A nanobody against a BFN domain-containing protein from Tannerella

The chemical problem at this site was how to cover a surface of mixed character. The target, a BFN domain-containing protein from Tannerella (possibly just one domain of it), presented a helical stretch, neighbouring strands and a loop, with alanine, valine, methionine and proline interspersed among amides and a glutamate. A binder had to bury the nonpolar atoms without stranding the polar ones. No affinity was measured here, and every structure and binding outcome is a prediction.

The target sequence was: MDNKVELTVQGVANSRVQSNAYALILKDDGTRRLPVIIGLPEAQSIAVALEGMATPRPMTHDLIVGMTHAFRLKLKEVFIYRFEDGVFFSELVFQESDGTEARIDSRTSDAVALALRLRCPIYTFESLLQRCAITPVAEAEEGMPPDDTDPEEIHDPQLLRKWLKRQEAYEIEAMLERAVGEEKYELAKIYQDELMRREPADHPK

The starting binder, a nanobody of 113 residues, was: EVQLVESGGGVVQPGGSLRLSCVASRITVRRSFMAWYRQTPGNQRDWLATILSGGPTMYADSVKGRFTVSRDNAKNTVYLQMNSLRPEDTALYYCRDFFNDYWGQGTLVTVSS

Structure prediction before any mutation:
């Protein structure tokens, strides 16, 4: 009923949504992108695989690859089959030498880290892509500072206001407290203006 | 905006040593995935060495044992110590912040006999 769509890894980058988080970007053969929020250890493991970097000792994902070789298992595919409550559900489809298949539940980050190492395809449902994918309408805001920039180093007030719209409210509250403590009241007003713009409104989930 | 500035390149005899520096601004190298690459004319950039956010280091086979990557968090700087240099190490050397995909402009190393 629901068609499979193959995805490839576009890359991993710092998340603009959450500090200390990373975005794994998967892409279809067109313009759609599936962003998956992952942690630093998984982001580093995926980056190592993407770049073909040699590790002096096996990382966890390398150990799992070694196990598949030792037991002559083929990773046939990775399948991202569900998204619920902010969580993607994936499964590893292994095939034994006699053709028997086994499906093992996995975090999407781990599944992708293994798919890159074992060079197997990554699939999802078309319906999941329609629901969860984005088309990057690049606001190609050249010169937009990274999310981990110190806001006090953003000297253009209009650029700072745009940059703040990408930050979480609790982060802006911390910035406001710092600015008030340093008696930088013009900065504090900019931060407060953004928090006031976000005043509670009806936001159905 | 992230800026990465490489320095320390120059002309050196085979067997010599150089220390490259990459000074970063607007990021913290301690929490970054930082890597060194090099490029010779007509070729793609080759990965050489990486220092992970947690401190572990990795090296390409071609430089293992000769090159050492390190960082100084107080100076927000990543280093590449290059020992036992060979003519084939002649290249433009780049520092990269992987997760932000920023590259420095490079520093030239020439190893001439």
């Amino acid at each position: 009923m629901d068609n499979k769509v193959e995805l490839t890894v576009q890359g991993v980058a710092n998340s603009r949504v959450q500090s200390n988080a990373y975005a794994l970007i998967l892409k279809d053969d067109g313009t759609r992108r599936l962003p998956v929020i992952i942690g630093l250890p998984e982001a580093q493991s995926i980056a190592v695989a993407l770049e073909g970097m040699a590790t002096p000792r096996p990382m966890t994902h390398d150990l799992i690859v070694g196990m598949t070789h030792a037991f002559r298992l083929k990773l046939k595919e990775v399948f991202i089959y569900r998204f619920e409550d902010g969580v993607f559900f994936s499964e590893l489809v292994f095939q034994e030498s006699d053709g028997t298949e086994a499906r093992i539940d996995s975090r999407t980050s781990d599944a992708v880290a293994l798919a890159l190492r074992l060079r197997c395809p990554i699939y999802t449902f078309e319906s999941l892509l329609q629901r969860c994918a984005i088309t990057p309408v690049a606001e190609a805001e050249e010169g937009m500072p990274p999310d981990d920039t110190d806001p006090e180093e953003i000297h253009d007030p209009q650029l700072l206001r745009k940059w703040l719209k990408r930050q979480e409210a609790y982060e802006i509250e911390a910035m406001l407290e710092r600015a008030v403590g340093e008696e930088k009241y013009e900065l504090a007003k900019i931060y407060q203006d953004e928090l006031m713009r976000r005043e509670p409104a009806d936001h159905p989930k | 905006e992230v800026q990465l500035v490489e320095s320390g390149g120059g002309v050196v005899q085979p067997g010599g040593s150089l220390r490259l520096s990459c000074v970063a601004s607007r990021i913290t190298v301690r929490r970054s995935f930082m890597a060194w690459y090099r490029q010779t004319p007509g070729n793609q950039r080759d990965w050489l060495a990486t220092i992970l956010s947690g401190g572990p280091t990795m090296y390409a086979d071609s430089v293992k044992g000769r090159f050492t990557v390190s960082r100084d968090n107080a100076k927000n700087t990543v280093y590449l110590q290059m020992n036992s240099l060979r003519p084939e190490d002649t290249a433009l050397y780049y520092c990269r912040d992987f997760f932000n995909d920023y590259w420095g402009q490079g520093t030239l190393v020439t190893v001439s006999s």

Numbering runs sequentially along each chain and follows no antibody scheme. In the starting model, the binder's F33 in CDR1 and F98 and F99 in CDR3 lay against the target helix around A47. CDR2 reached from the target's Q44 to its loop at M53 to T55, and the binder's Y37 and R96 engaged the target's E51. A script chose the changes, each made on the best design so far.

Changing F to L at position 99 yielded a binder predicted to grip the target far less firmly than the starting design. F99 had bridged strand and helix, touching the target's V12, A13, Y22, A43, Q44 and A47 while its backbone hydrogen-bonded to that of N14. With leucine, no reliable bound arrangement emerged. Leucine is hydrophobic too, so the loss suggested that the ring's size and shape mattered.

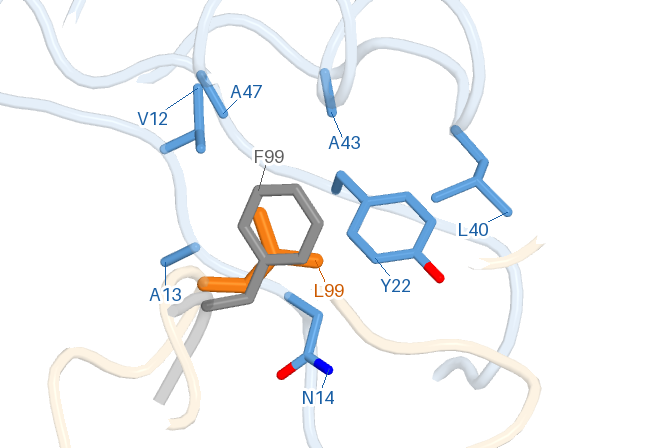
F to L at binder position 99 near target V12, N14, Y22 and A47, with the old side chain gray, the new one orange and target residues blue. Here and below, any dashes link polar atoms that lie close in one sampled model; the description keeps to bonds found in a majority of the models.

Once R to K at position 96 was introduced, the nanobody became a much weaker binder in the prediction. This CDR3 arginine had formed a salt bridge with the target's E51, and the lysine variant could not be placed with confidence. Lysine keeps the charge but lacks the flat guanidinium group, which may have mattered to the salt bridge or to the shape of the loop itself.

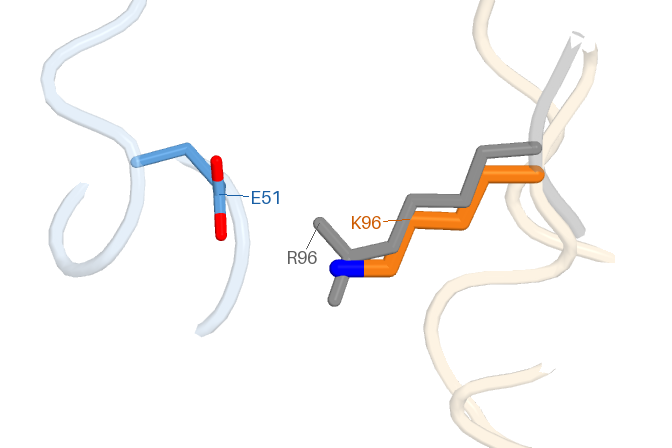
R to K at binder position 96, with target E51.

F to K at position 33 was flagged as probably far looser than the best design so far. F33 had covered the target's Q44, A47, V48 and M53, and its replacement left no dependable model of the complex. Burying a charge against this largely nonpolar patch would presumably be costly.

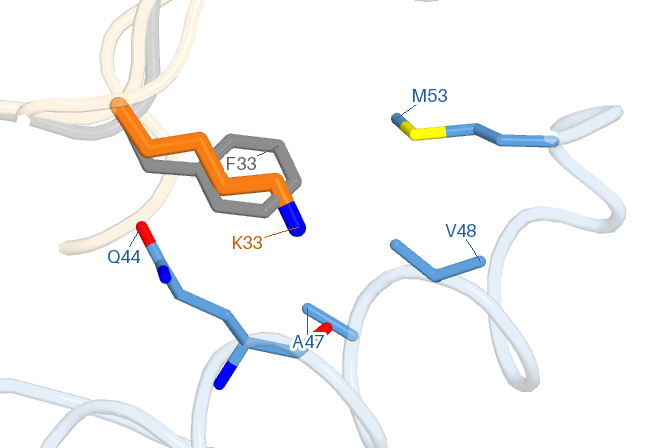
F to K at binder position 33, overlaid on the earlier design's pose, with target Q44, A47, V48 and M53.

The variant with F to K at position 98 was dropped, its predicted binding being much worse. F98 had rested against the target's A47 and E51, whereas the lysine variant found no convincing position on the target. A nearby glutamate might seem to invite a positive charge, but any such attraction apparently could not replace the ring's packing.

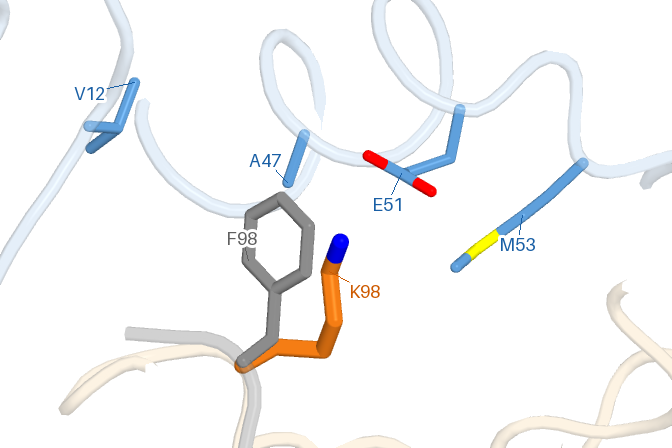
F to K at binder position 98, superposed on the earlier design's pose, with target V12, A47, E51 and M53.

The binder carrying P to M at position 56 outperformed the best design so far in predicted binding, and the change was carried forward. The CDR2 proline had made no consistent contact, while methionine reached the target's T55 and P56. A long, flexible, nonpolar side chain plausibly suited the contours of that loop. The gain came even though the binder's Y37 lost its hydrogen bond and R96 its salt bridge to the target's E51, so that salt bridge alone was unlikely to explain the earlier lysine result at position 96.

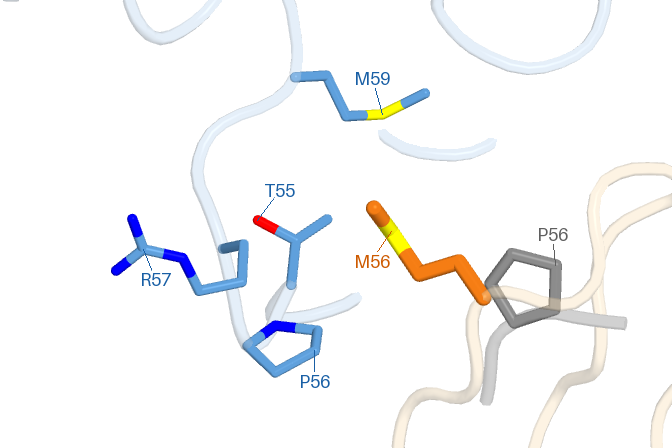
P to M at binder position 56, with target T55, P56, R57 and M59.

Bearing Y to W at position 59, the binder was computed to bind more strongly again, and this became the best design so far. The CDR2 tyrosine had only grazed the target's A54, but tryptophan settled against the target's P56. Aromatic faces pair well with proline rings, which may explain the gain. Some contacts were given up, as the binder's M56 left the target's P56 and its M58 left A54.

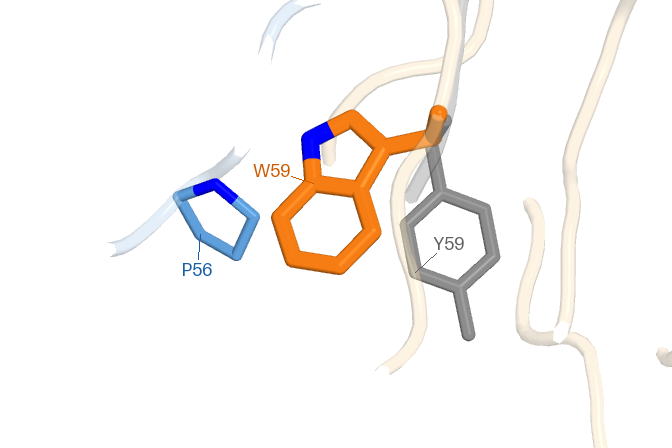
Y to W at binder position 59, with target P56.

Changing F to Y at position 98 gave a binder expected to hold the target more firmly, and it too was kept. Tyrosine preserved the ring's packing against the target's A47 and E51 and added a hydrogen bond to E51. The hydroxyl probably helped by supplying a partner for the glutamate without sacrificing the aromatic surface.

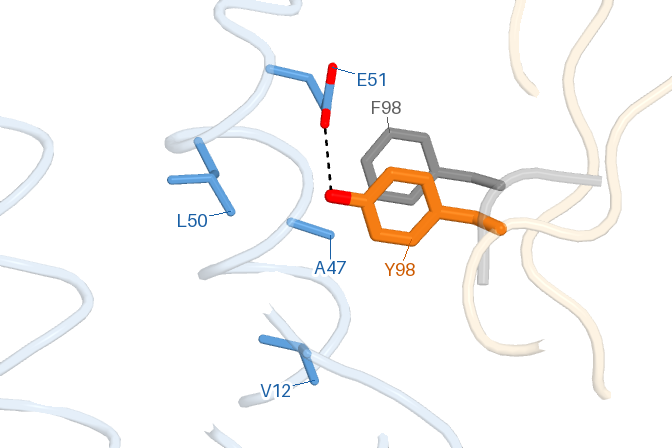
F to Y at binder position 98, with target V12, A47, L50 and E51.

With T to R at position 50 introduced, the nanobody became a far weaker binder by prediction. The small CDR2 threonine had sat against the target's M53, and with arginine no trustworthy complex was obtained. A long, charged side chain was probably hard to accommodate beside a methionine already flanked by the binder's F33 and W47.

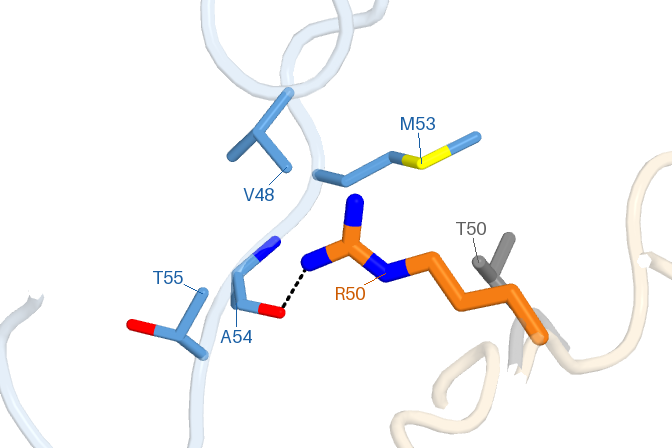
T to R at binder position 50, with target V48, M53, A54 and T55.

F to V at position 33 came out as probably looser than the best design so far. Valine kept the contact with the target's Q44 but no longer reached A47, V48 or M53, and the binder's F99 also lost A47. Elsewhere, the binder's R31 gained packing on the target's N20 and a backbone hydrogen bond to Y22, and R96 recovered its salt bridge with E51. These additions apparently did not compensate for uncovering the nonpolar patch.

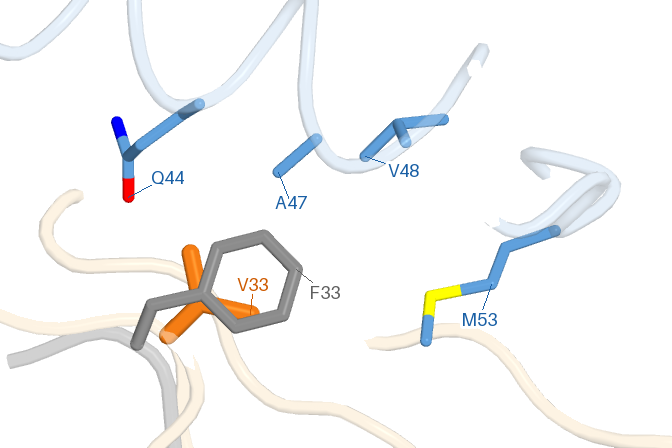
F to V at binder position 33, with target Q44, A47, V48 and M53.

The F to L variant at position 99, now made on the improved background, was discarded with much worse predicted binding. This time a bound model was available to inspect. Leucine retained the backbone hydrogen bond to the target's N14 and touched Y22 and A43, but gave up V12, A13, Q44, A47 and L40, which the phenylalanine had by now also reached. The binder's T50 came away from the target's M53 as well. The backbone bond thus seemed insufficient without a ring to fill the space between strand and helix.

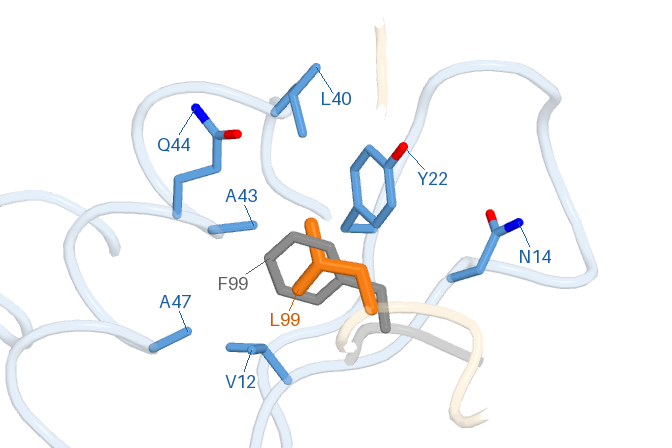
F to L at binder position 99, with target V12, N14, Y22, L40, A43, Q44 and A47.

Carrying D to E at position 101, the binder fell short of the best design so far in predicted binding. The CDR3 aspartate had no persistent contact with the target, and glutamate merely brushed the target's A13. The contacts did not explain this loss.

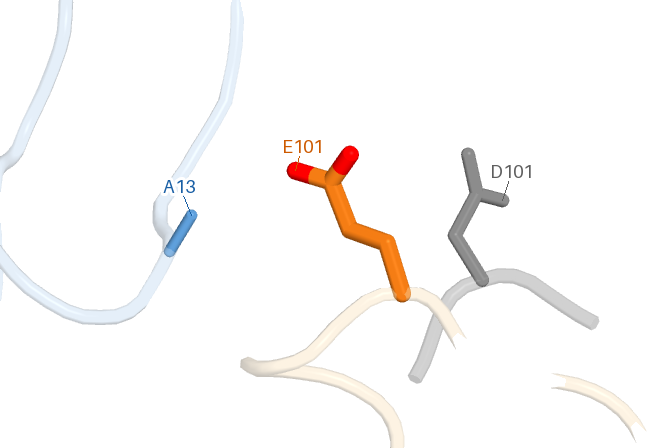
D to E at binder position 101, with target A13.

Bearing F to W at position 33, the binder was modelled as binding far less strongly. Where phenylalanine had fitted against the target's Q44, A47, V48 and M53, tryptophan gave no credible docked structure. The indole was probably too bulky. Taken with lysine and valine, this pointed to a position that needed a nonpolar side chain of quite particular size.

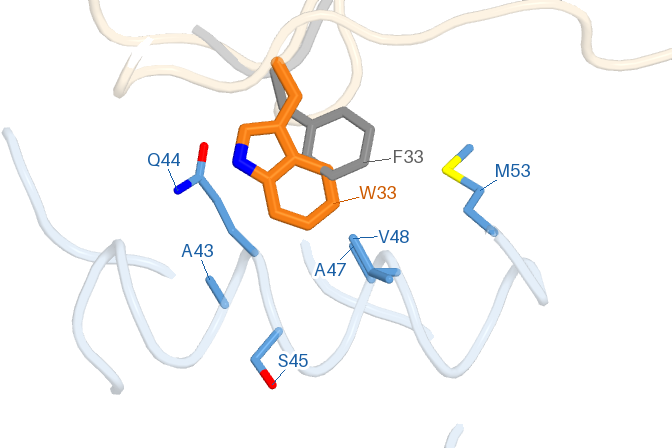
F to W at binder position 33, placed on the earlier design's pose, with target A43, Q44, S45, A47, V48 and M53.

Changing S to L at position 53 produced a binder with a much poorer predicted grip. This CDR2 serine had been hydrogen-bonding to the target's Q44 through both its backbone and its side chain. Leucine kept the backbone bond and gained packing on the target's L40, but the side-chain bond disappeared, as did the contact between the binder's T50 and the target's M53. The extra bulk may have shifted CDR2 while depriving the glutamine of a polar partner.

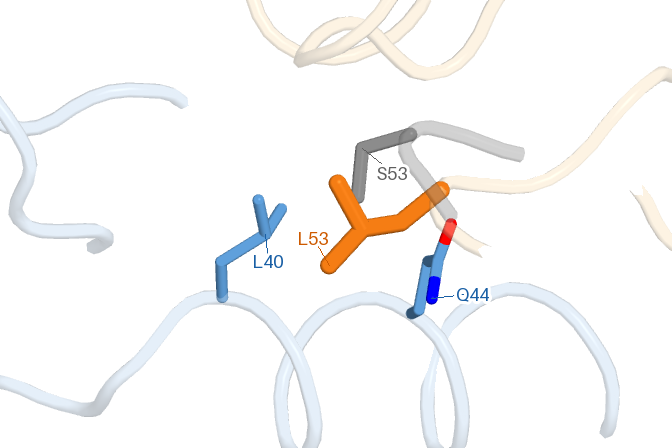
S to L at binder position 53, with target L40 and Q44.

Once S to V at position 32 was in place, the nanobody was predicted to be a weaker binder. The CDR1 serine had only just reached the target's Q44, and valine made no lasting contact. So small a difference in contacts hardly accounted for the result, though a branched side chain might have disturbed the loop next to the binder's F33.

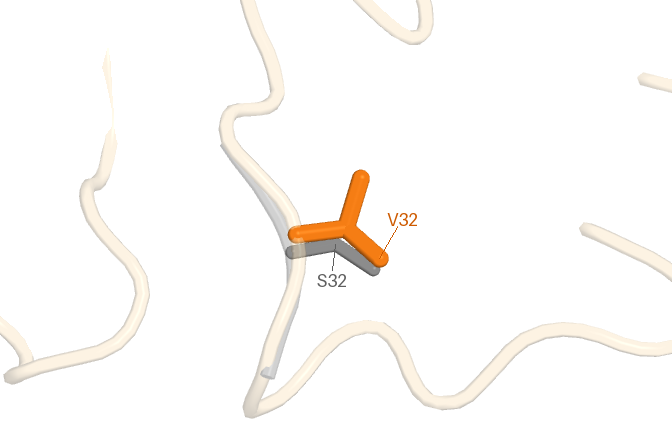
S to V at binder position 32, with no target residue close enough to be drawn.

Y to Q at position 98 registered as probably much looser than the best design so far. Tyrosine had both packed against the target's A47 and E51 and hydrogen-bonded to E51, while the glutamine variant had no well-defined binding mode. Glutamine can also donate a hydrogen bond, so this result, like the lysine one, suggested that a polar group was useful here only when carried on a ring.

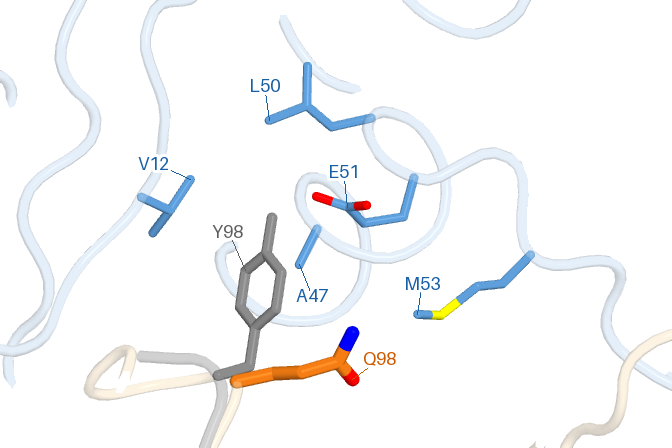
Y to Q at binder position 98, overlaid on the earlier design's pose, with target V12, A47, L50, E51 and M53.

The variant with F to Q at position 99 was set aside, as it was computed to bind far worse. The phenylalanine's broad contact, from the target's V12 and Y22 across to L40 and A47, gave way to a complex that could not be modelled reliably. Glutamine offered neither the ring nor a nonpolar surface, consistent with the leucine results.

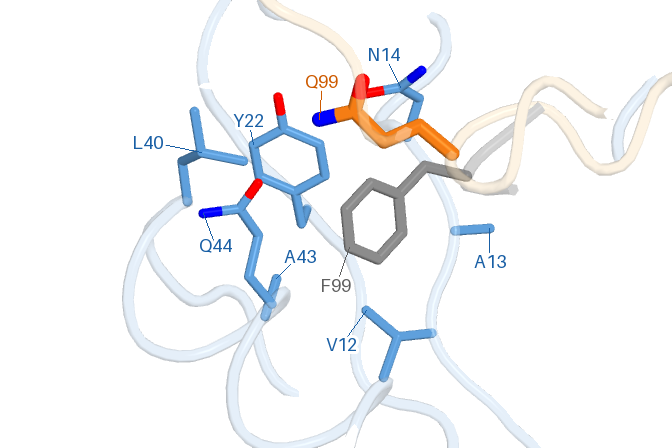
F to Q at binder position 99, superposed on the earlier design's pose, with target V12, A13, N14, Y22, L40, A43 and Q44.

The best design overall combined P to M at position 56, Y to W at position 59 and F to Y at position 98. It was predicted to bind far better than the start, with a confidently modelled interface.

Its sequence was: EVQLVESGGGVVQPGGSLRLSCVASRITVRRSFMAWYRQTPGNQRDWLATILSGGMTMWADSVKGRFTVSRDNAKNTVYLQMNSLRPEDTALYYCRDYFNDYWGQGTLVTVSS

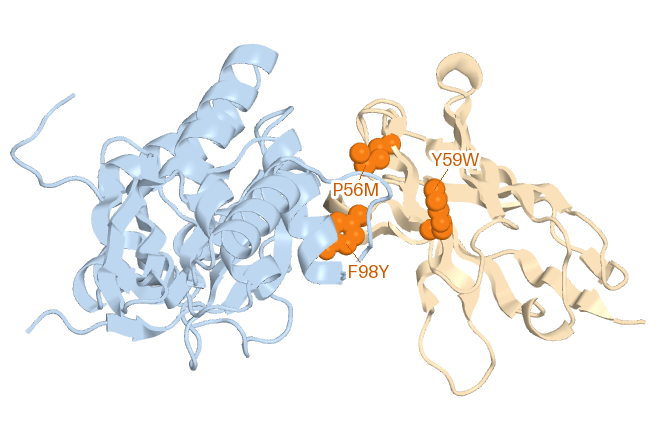
The whole final complex, with the target pale blue, the binder pale orange and side chains that differ from the start as orange spheres.

For this target, the predictions favored an interface built on well-fitted aromatic rings. Binder position 99 wanted phenylalanine between the target's strands and helix, with its backbone paired to N14. Position 33 wanted phenylalanine over the target's A47, V48 and M53, where smaller, larger and charged replacements all fared worse. Position 98 needed a ring, preferably tyrosine with a hydroxyl for the target's E51. In CDR2, the models favored methionine at 56 and tryptophan at 59 against the target's T55 and P56, a compact threonine at 50 beside the target's M53, and serine at 53 to hydrogen-bond with the target's Q44.

The predictions argued against putting charged or flexible polar side chains in place of those rings, and against adding bulk at binder positions 50 and 53. They also favored leaving the binder's S32, R96 and D101 alone, since even modest changes there lowered predicted binding although none of these residues made a substantial target contact in the final model.